Q: How does a small protein hold on to a surface crowded with arginine and lysine, whose flexible, charged side chains are at home in water? That is the problem at this site on a YagK/YfjJ domain-containing protein from Campylobacter.

The target is: MKKDSRKTQRRYKQGCAVIDSSLKLDSRVAVIRLDLSYQDGKGSADRLNSDLNKLRLNARSKPSIFKDQIGYVIKLEKGDNDNYHAHALFTFRGHEVKNHKHKAEQIGKYWQEVITKGDGIYHNCNTKEYDKNCLGVIERSNVDDIEALKENVLGYLCKDEQSINNSDGSDKKAREFRCSITKKKNKNSK

The starting minibinder, 63 residues long, is: ELDKEKVRKKFDEIIKENKIDIKSYPYMDLFDLFSDKFYKEQGYDDEDAQDFFRELFKDKFDN

The predicted pose of the binder on its target:
């Protein structure tokens, strides 16, 4: 049995913190899962990072899609035949997002049509029934659903596999893992 | 092997260069901006830099 790497353990801790922080902000959290990629030959480590930056930075110009987003966890990977792709998890305020499957489709179409200008592909992971219902809306009080989300979804995202970086001695490395951060609530703020 | 003072200095430079009001700037955007600029310009592993950023500002963040 392979031991989890230091990176895997660190990523898992950070991903769990995103889930926990999201549930502190809203007792209901809508969990959006997307796989984001490109048509053959259209992706690269630099393009994937640049396009993910655009997705996040342009969110302010698309409040109809992103205004209720409260967090994200995104793992970047390179599959066979230089298939550069991202496994993305987004959290949204569940009291505001009524249809998590539709929200996932909105983001996926935005990736494909606007961010990548037609070169992108997405898979909406929220449209399938899974053996465990750890996608969609989770409640702060439902410890079992939270643990299932962490173990089954974050466990996959956080694996130290399919690195987009080469081991060729380059000092410069592309980003492989992205987590949102959340401000502490200020109880005594002026 | 991160140098805390060097990382803090780079963060301050990024804030100044981009004219960021740290109190009003969305922290998710700030974190990604720092990681992107820090990784590309300094050669550090971006996840180590993000952990250092979280430690440096741990009184401001839940995670």
């Amino acid at each position: 049995m392979k031991k989890d790497s230091r990176k895997t353990q660190r990523r898992y801790k950070q991903g769990c913190a995103v889930i926990d922080s999201s549930l502190k902000l809203d007792s209901r959290v809508a969990v959006i899962r997307l796989d984001l990629s490109y048509q053959d030959g259209k992706g690269s480590a630099d393009r994937l990072n640049s396009d993910l930056n655009k997705l996040r930075l342009n969110a302010r110009s698309k409040p109809s899609i992103f205004k209720d987003q409260i967090g994200y966890v995104i793992k970047l990977e390179k599959g066979d035949n230089d298939n550069y792709h991202a496994h993305a998890l987004f959290t949204f305020r569940g009291h505001e997002v009524k249809n998590h499957k539709h929200k996932a489709e909105q983001i996926g179409k935005y990736w494909q049509e606007v961010i990548t200008k037609g070169d992108g592909i997405y898979h909406n992971c929220n449209t399938k029934e899974y053996d465990k219902n750890c996608l969609g809306v989770i409640e702060r009080s439902n410890v079992d659903d939270i643990e299932a989300l962490k173990e089954n979804v974050l466990g996959y995202l956080c694996k130290d596999e399919q690195s987009i970086n080469n081991s060729d001695g380059s000092d410069k490395k592309a980003r492989e893992f992205r987590c949102s951060i959340t401000k502490k609530k200020n109880k005594n703020s002026k | 092997e991160l140098d805390k003072e060097k990382v803090r200095k780079k963060f301050d430079e990024i804030i100044k260069e981009n004219k960021i009001d740290i109190k009003s700037y969305p922290y998710m955007d700030l974190f990604d901006l720092f990681s992107d600029k820090f990784y590309k310009e300094q050669g550090y592993d971006d996840e180590d830099a993000q952990d250092f950023f979280r430690e440096l500002f741990k009184d401001k963040f839940d995670n």

A: Its contacts have to repay the cost of displacing that water. All structures and outcomes here are computed predictions, plausible but unconfirmed by measurement.

Q: What does Q50H+R54E+F61H do to the binder?

A: Q50 grazes target R175 and F177, R54 rests on target Q14, and F61 covers target I181, T182 and K183. The variant is expected to hurt. It has no reliable placement, and the mutations' effects cannot be separated.

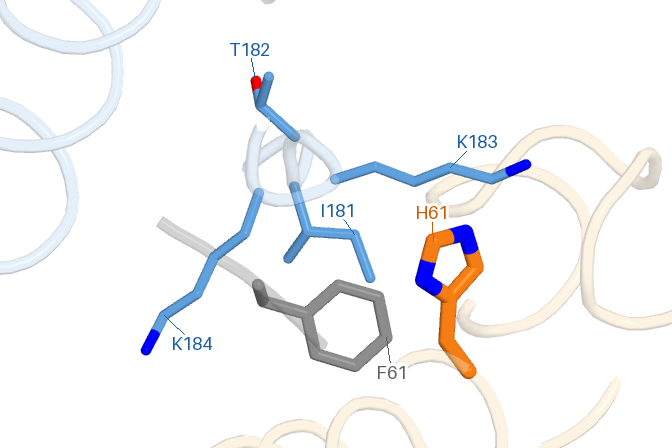
F61H beside target I181, T182 and K183, with the old side chain gray, the new one orange and target residues blue. Dashes in these pictures mark polar contacts in a single prediction; the text counts only contacts that most of the models share.

Q: And P26E?

A: This loop proline lies against target R60. Predicted binding is weaker, and the binder's position becomes uncertain. Proline's rigidity may matter more here than an added negative charge.

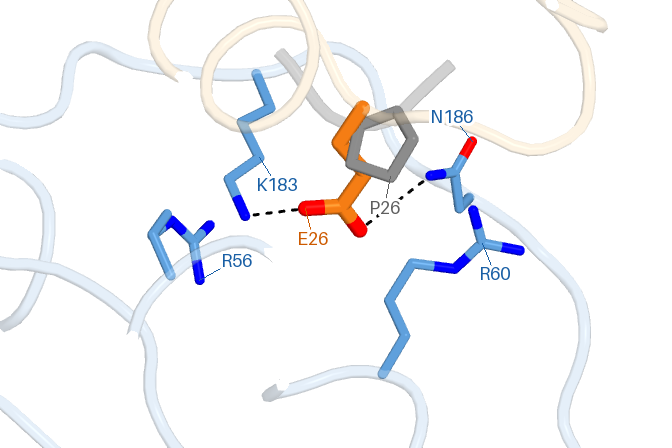
P26E near target R56 and R60.

Q: What about Y39W+K40E+E47D?

A: Y39 and K40 have no steady partners, while E47 forms a salt bridge with target R11, close to the like-charged target E176. The variant underperforms in silico, with no dependable structure to explain why.

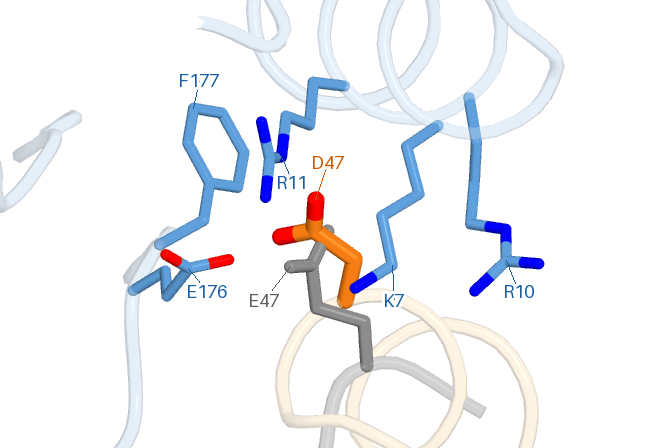
E47D near target R11 and E176.

Q: And E47D alone?

A: It alters the same partner of target R11, and is also expected to hurt. No clear arrangement emerges, but aspartate keeps the charge and is one carbon shorter, so reach may matter.

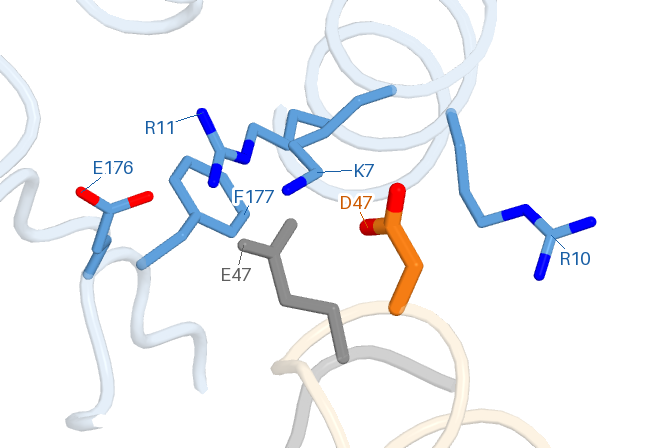
E47D with target K7, R10 and R11.

Q: How does K58H fare?

A: K58, in helix 3, only brushes target K184. Predicted binding is much stronger, and this variant replaces the start as the running best. H58 nestles against target I181 and K184, and the binder shifts: M28, D29 and D32 gain contacts with target Q69, R60 and Y72, respectively, while D32 loses its bridge to target R175. A compact, mostly neutral ring probably eases repulsion and adds packing.

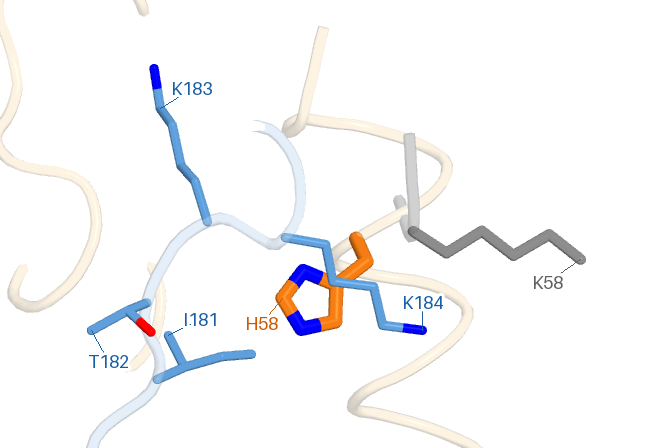
K58H beside target I181 and K184.

Q: What comes of adding Y44K+D45Y+Q50E?

A: In the binder's loop, Y44 has no steady partner and D45 touches target A174 and R175; Q50, in helix 3, skims target R175 and F177. The modelled interface improves, so all three join H58 in the running best. K44 leans on target K173, Y45 lies along target K173 through E176 with a backbone hydrogen bond to K173, and E50 bridges to target R175. Binder S24 and S35 also gain hydrogen bonds to target R60 and R175. Broader packing and charge pairing may both contribute.

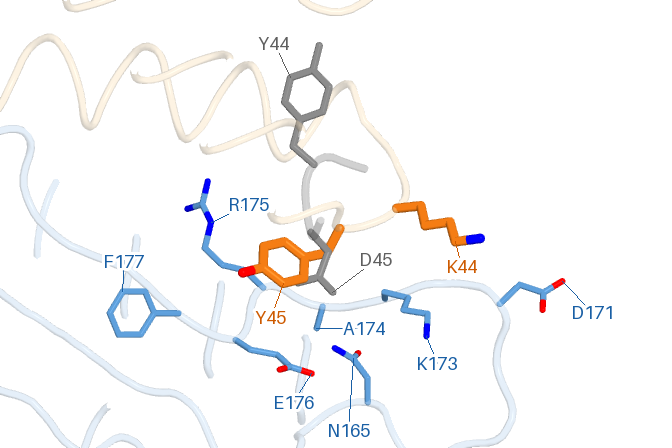
D45Y+Y44K beside target K173, A174, R175 and E176.

Q: What about D32Y+K44E+N63Y?

A: D32, in helix 2, bridges to target R56 and hydrogen-bonds to target Y72. K44 touches target K173, and N63 grazes target K185 and K187. The modelled interface deteriorates sharply. Y32 reaches target Y72, R175, R178 and C179, E44 touches target K172 and K173, and Y63 stays peripheral. Losing the salt bridge and binder S35's hydrogen bonds may outweigh the new contacts.

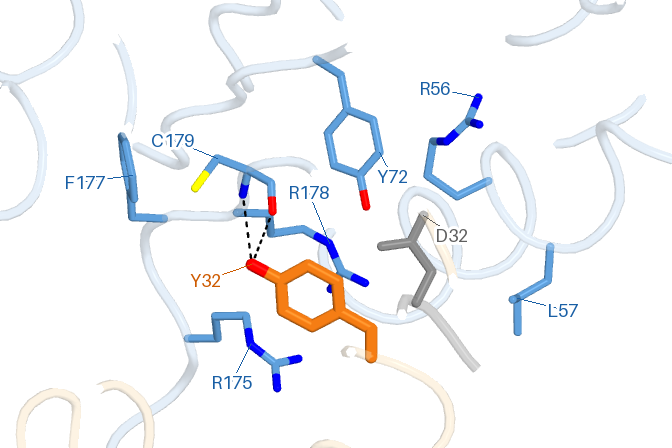
D32Y among target R56, Y72 and R175.

Q: And D48K+E55W+D62E?

A: D48 pairs with target R6 and R10, E55 pairs with target K184, and D62 hydrogen-bonds to the target backbone at K184 and K185. Predicted binding is far weaker. K48 and W55 find no steady partners, and E62 keeps only the K184 bond. The lost charge pairs are a likely cause.

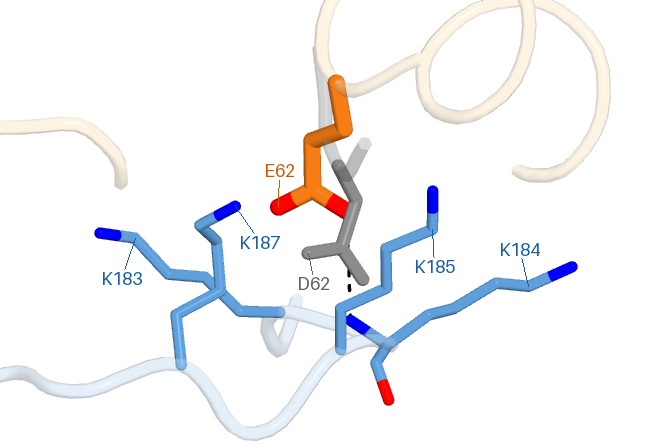
D62E near target K183, K184 and K185.

Q: What does Y27L do?

A: Y27, in helix 2, rests on target I181 and K183. The mutation is expected to hurt. Leucine touches both too, but binder S35 and D62 each lose a hydrogen bond, to target R175 and K185 respectively. The broader ring may seat the binder better.

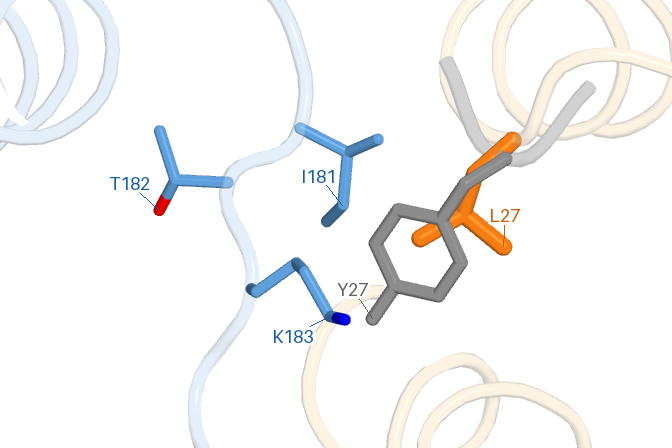
Y27L beside target I181 and K183.

Q: And E47V?

A: In the running best, E47 touches target K7 and bridges to target R11. This variant underperforms badly in silico. Valine meets target R10 but cannot pair with a charge, and binder S24, Y25 and P26 lose target R60. The bridge may therefore help position distant parts of the binder.

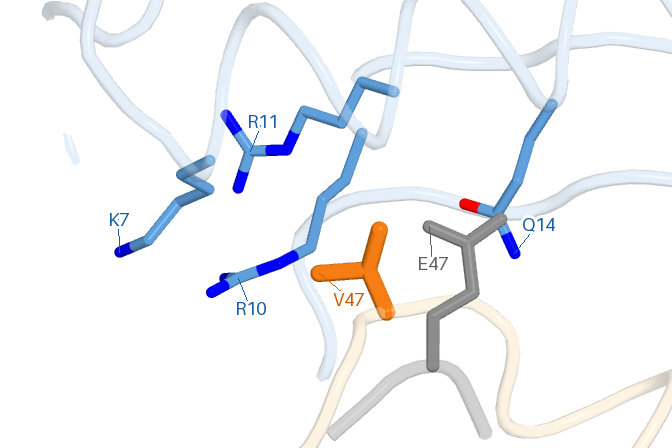
E47V near target K7, R10 and R11.

Q: How about Y27V+F31K+Y45D?

A: Y27 and F31 both contact target I181, and Y45 lines the target's K173 loop. Predicted binding is much weaker, with no trustworthy placement. Removing three rings probably costs packing, and lysine is a poor neighbor for isoleucine.

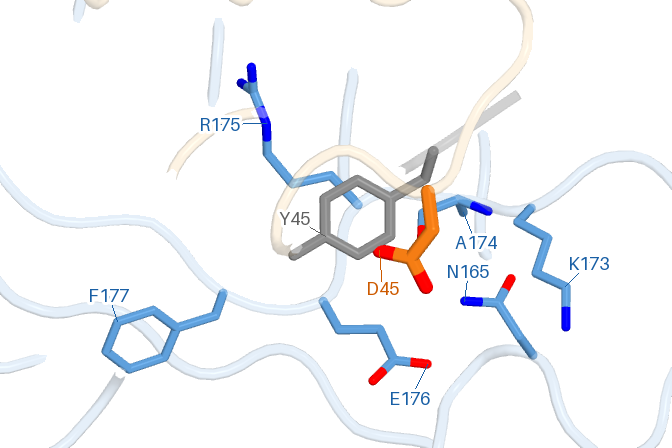
Y45D beside target K173, R175 and E176.

Q: What happens with F57H?

A: F57, in helix 3, also sits against target I181. The change is expected to hurt greatly, and the binding geometry is unresolved. Histidine is smaller and more polar, so this position seems to need a hydrophobic ring.

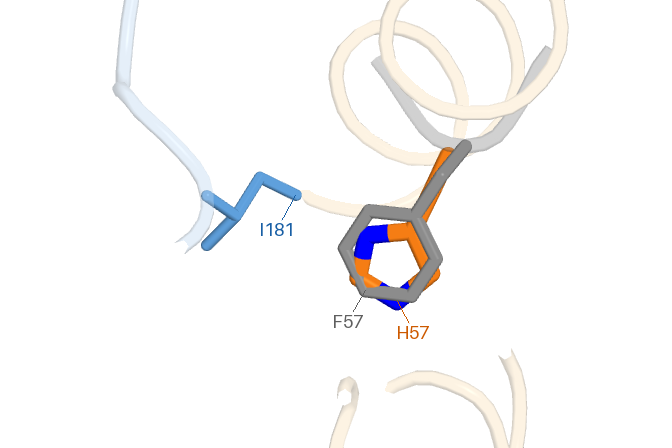
F57H beside target I181.

Q: And E47M+E50M+E55Y?

A: These helix 3 glutamates bridge to target R11, R175 and K184, respectively. The variant falls far short of the running best in silico. Its contacts cannot be assigned with confidence, but neutral replacements cannot form those bridges, which plausibly explains the drop.

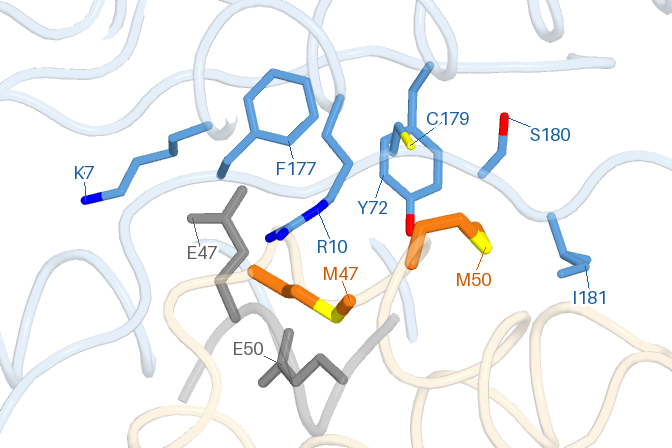
E47M+E50M near target K7, R10 and F177.

Q: What about S24T+Y45D+E47D?

A: S24's backbone bonds to target R60, Y45 follows the target's K173 loop, and E47 pairs with target R11. The modelled interface deteriorates. T24 loses its contact, D45 merely skims the loop, and D47 switches to target R10. Binder S35 and Y39 lose their hydrogen bonds to target R175, suggesting a looser hold on that loop.

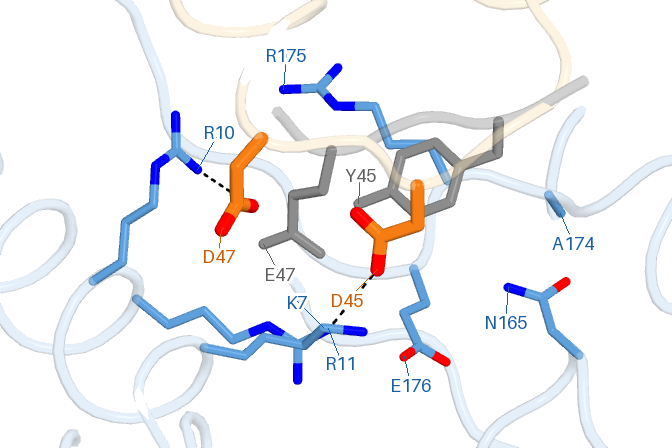
Y45D+E47D near target R10, R11 and R175.

Q: How does K44H+D51K+F61W fare?

A: K44 touches target K173, D51 rests on target R10 and hydrogen-bonds to target Q14, and F61 now has no steady partner. The variant underperforms by a wide margin in silico, and its placement is uncertain. Lysine at 51 may repel target R10, though the other mutations could contribute.

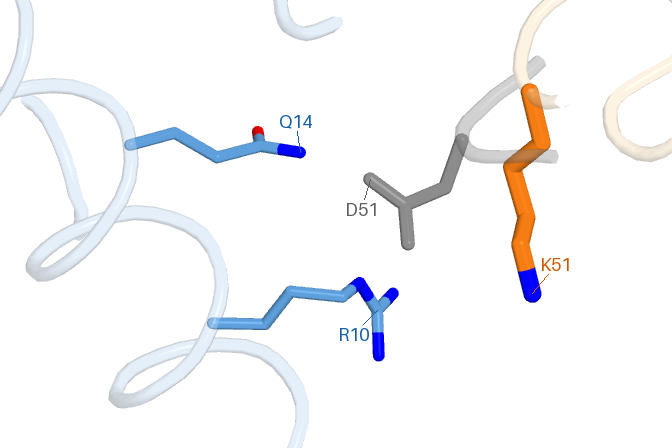
D51K beside target R10 and Q14.

Q: And S24T+Y27E+Y45D?

A: S24 bonds to target R60, Y27 covers target I181 and K183, and Y45 runs along the target's K173 loop. Predicted binding is far weaker. E27 bridges to target K183 but leaves I181, T24 hardly reaches target R60, and D45 keeps the backbone bond to target K173 with less packing. Binder S35 and Y39 again lose their bonds to target R175. A new charge pair apparently cannot offset these losses, though no single mutation can be blamed.

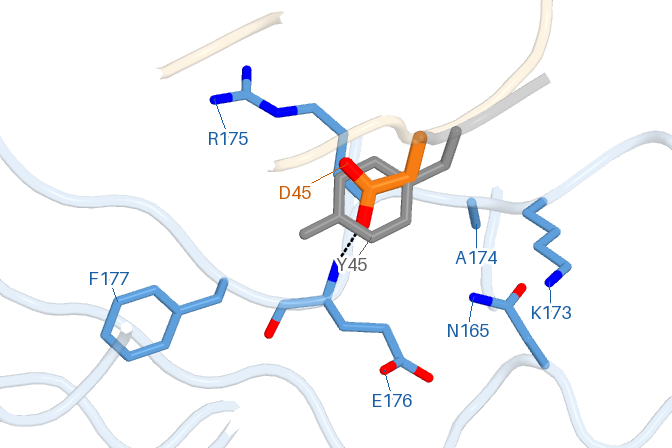
Y45D near target K173, A174, R175 and E176.

Q: Which design comes out best overall?

A: The one carrying Y44K+D45Y+Q50E+K58H. Its interface is modelled with confidence, and its predicted binding is much stronger than the start's.

Its sequence is: ELDKEKVRKKFDEIIKENKIDIKSYPYMDLFDLFSDKFYKEQGKYDEDAEDFFRELFHDKFDN

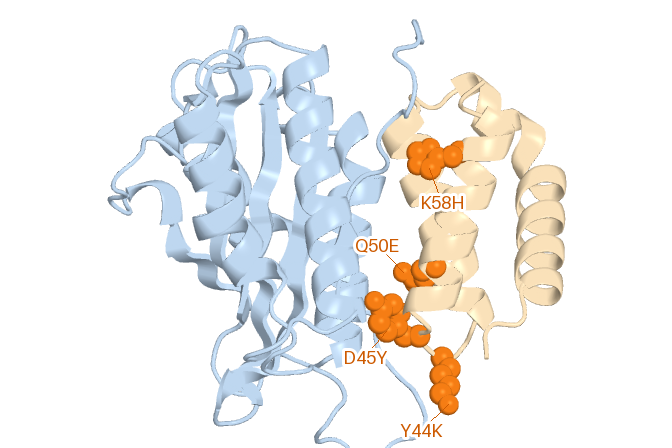
The final complex, with the target pale blue, the binder pale orange and side chains that differ from the start as orange spheres.

Q: So what does this target want from a binder?

A: The predictions favor a hydrophobic patch surrounded by well-placed acids. Binder Y27, F31 and F57 gather their rings around target I181, joined by histidine rather than lysine at 58. Y45 lines the target's K173 loop, although its contribution is never isolated.

Among the binder's acids, D29 and D32 pair with target R56, D48 with target R6 and R10, E50 with target R175, and E55 with target K184. The clearest case is binder position 47, which seems to need both glutamate's charge and its length to pair with target R11.

The predictions argue against losing P26, neutralizing those acids, placing lysine beside target R10, or trading the aromatic contacts for smaller or charged side chains. Even on this positive surface, added negative charge appears to be no substitute for packing.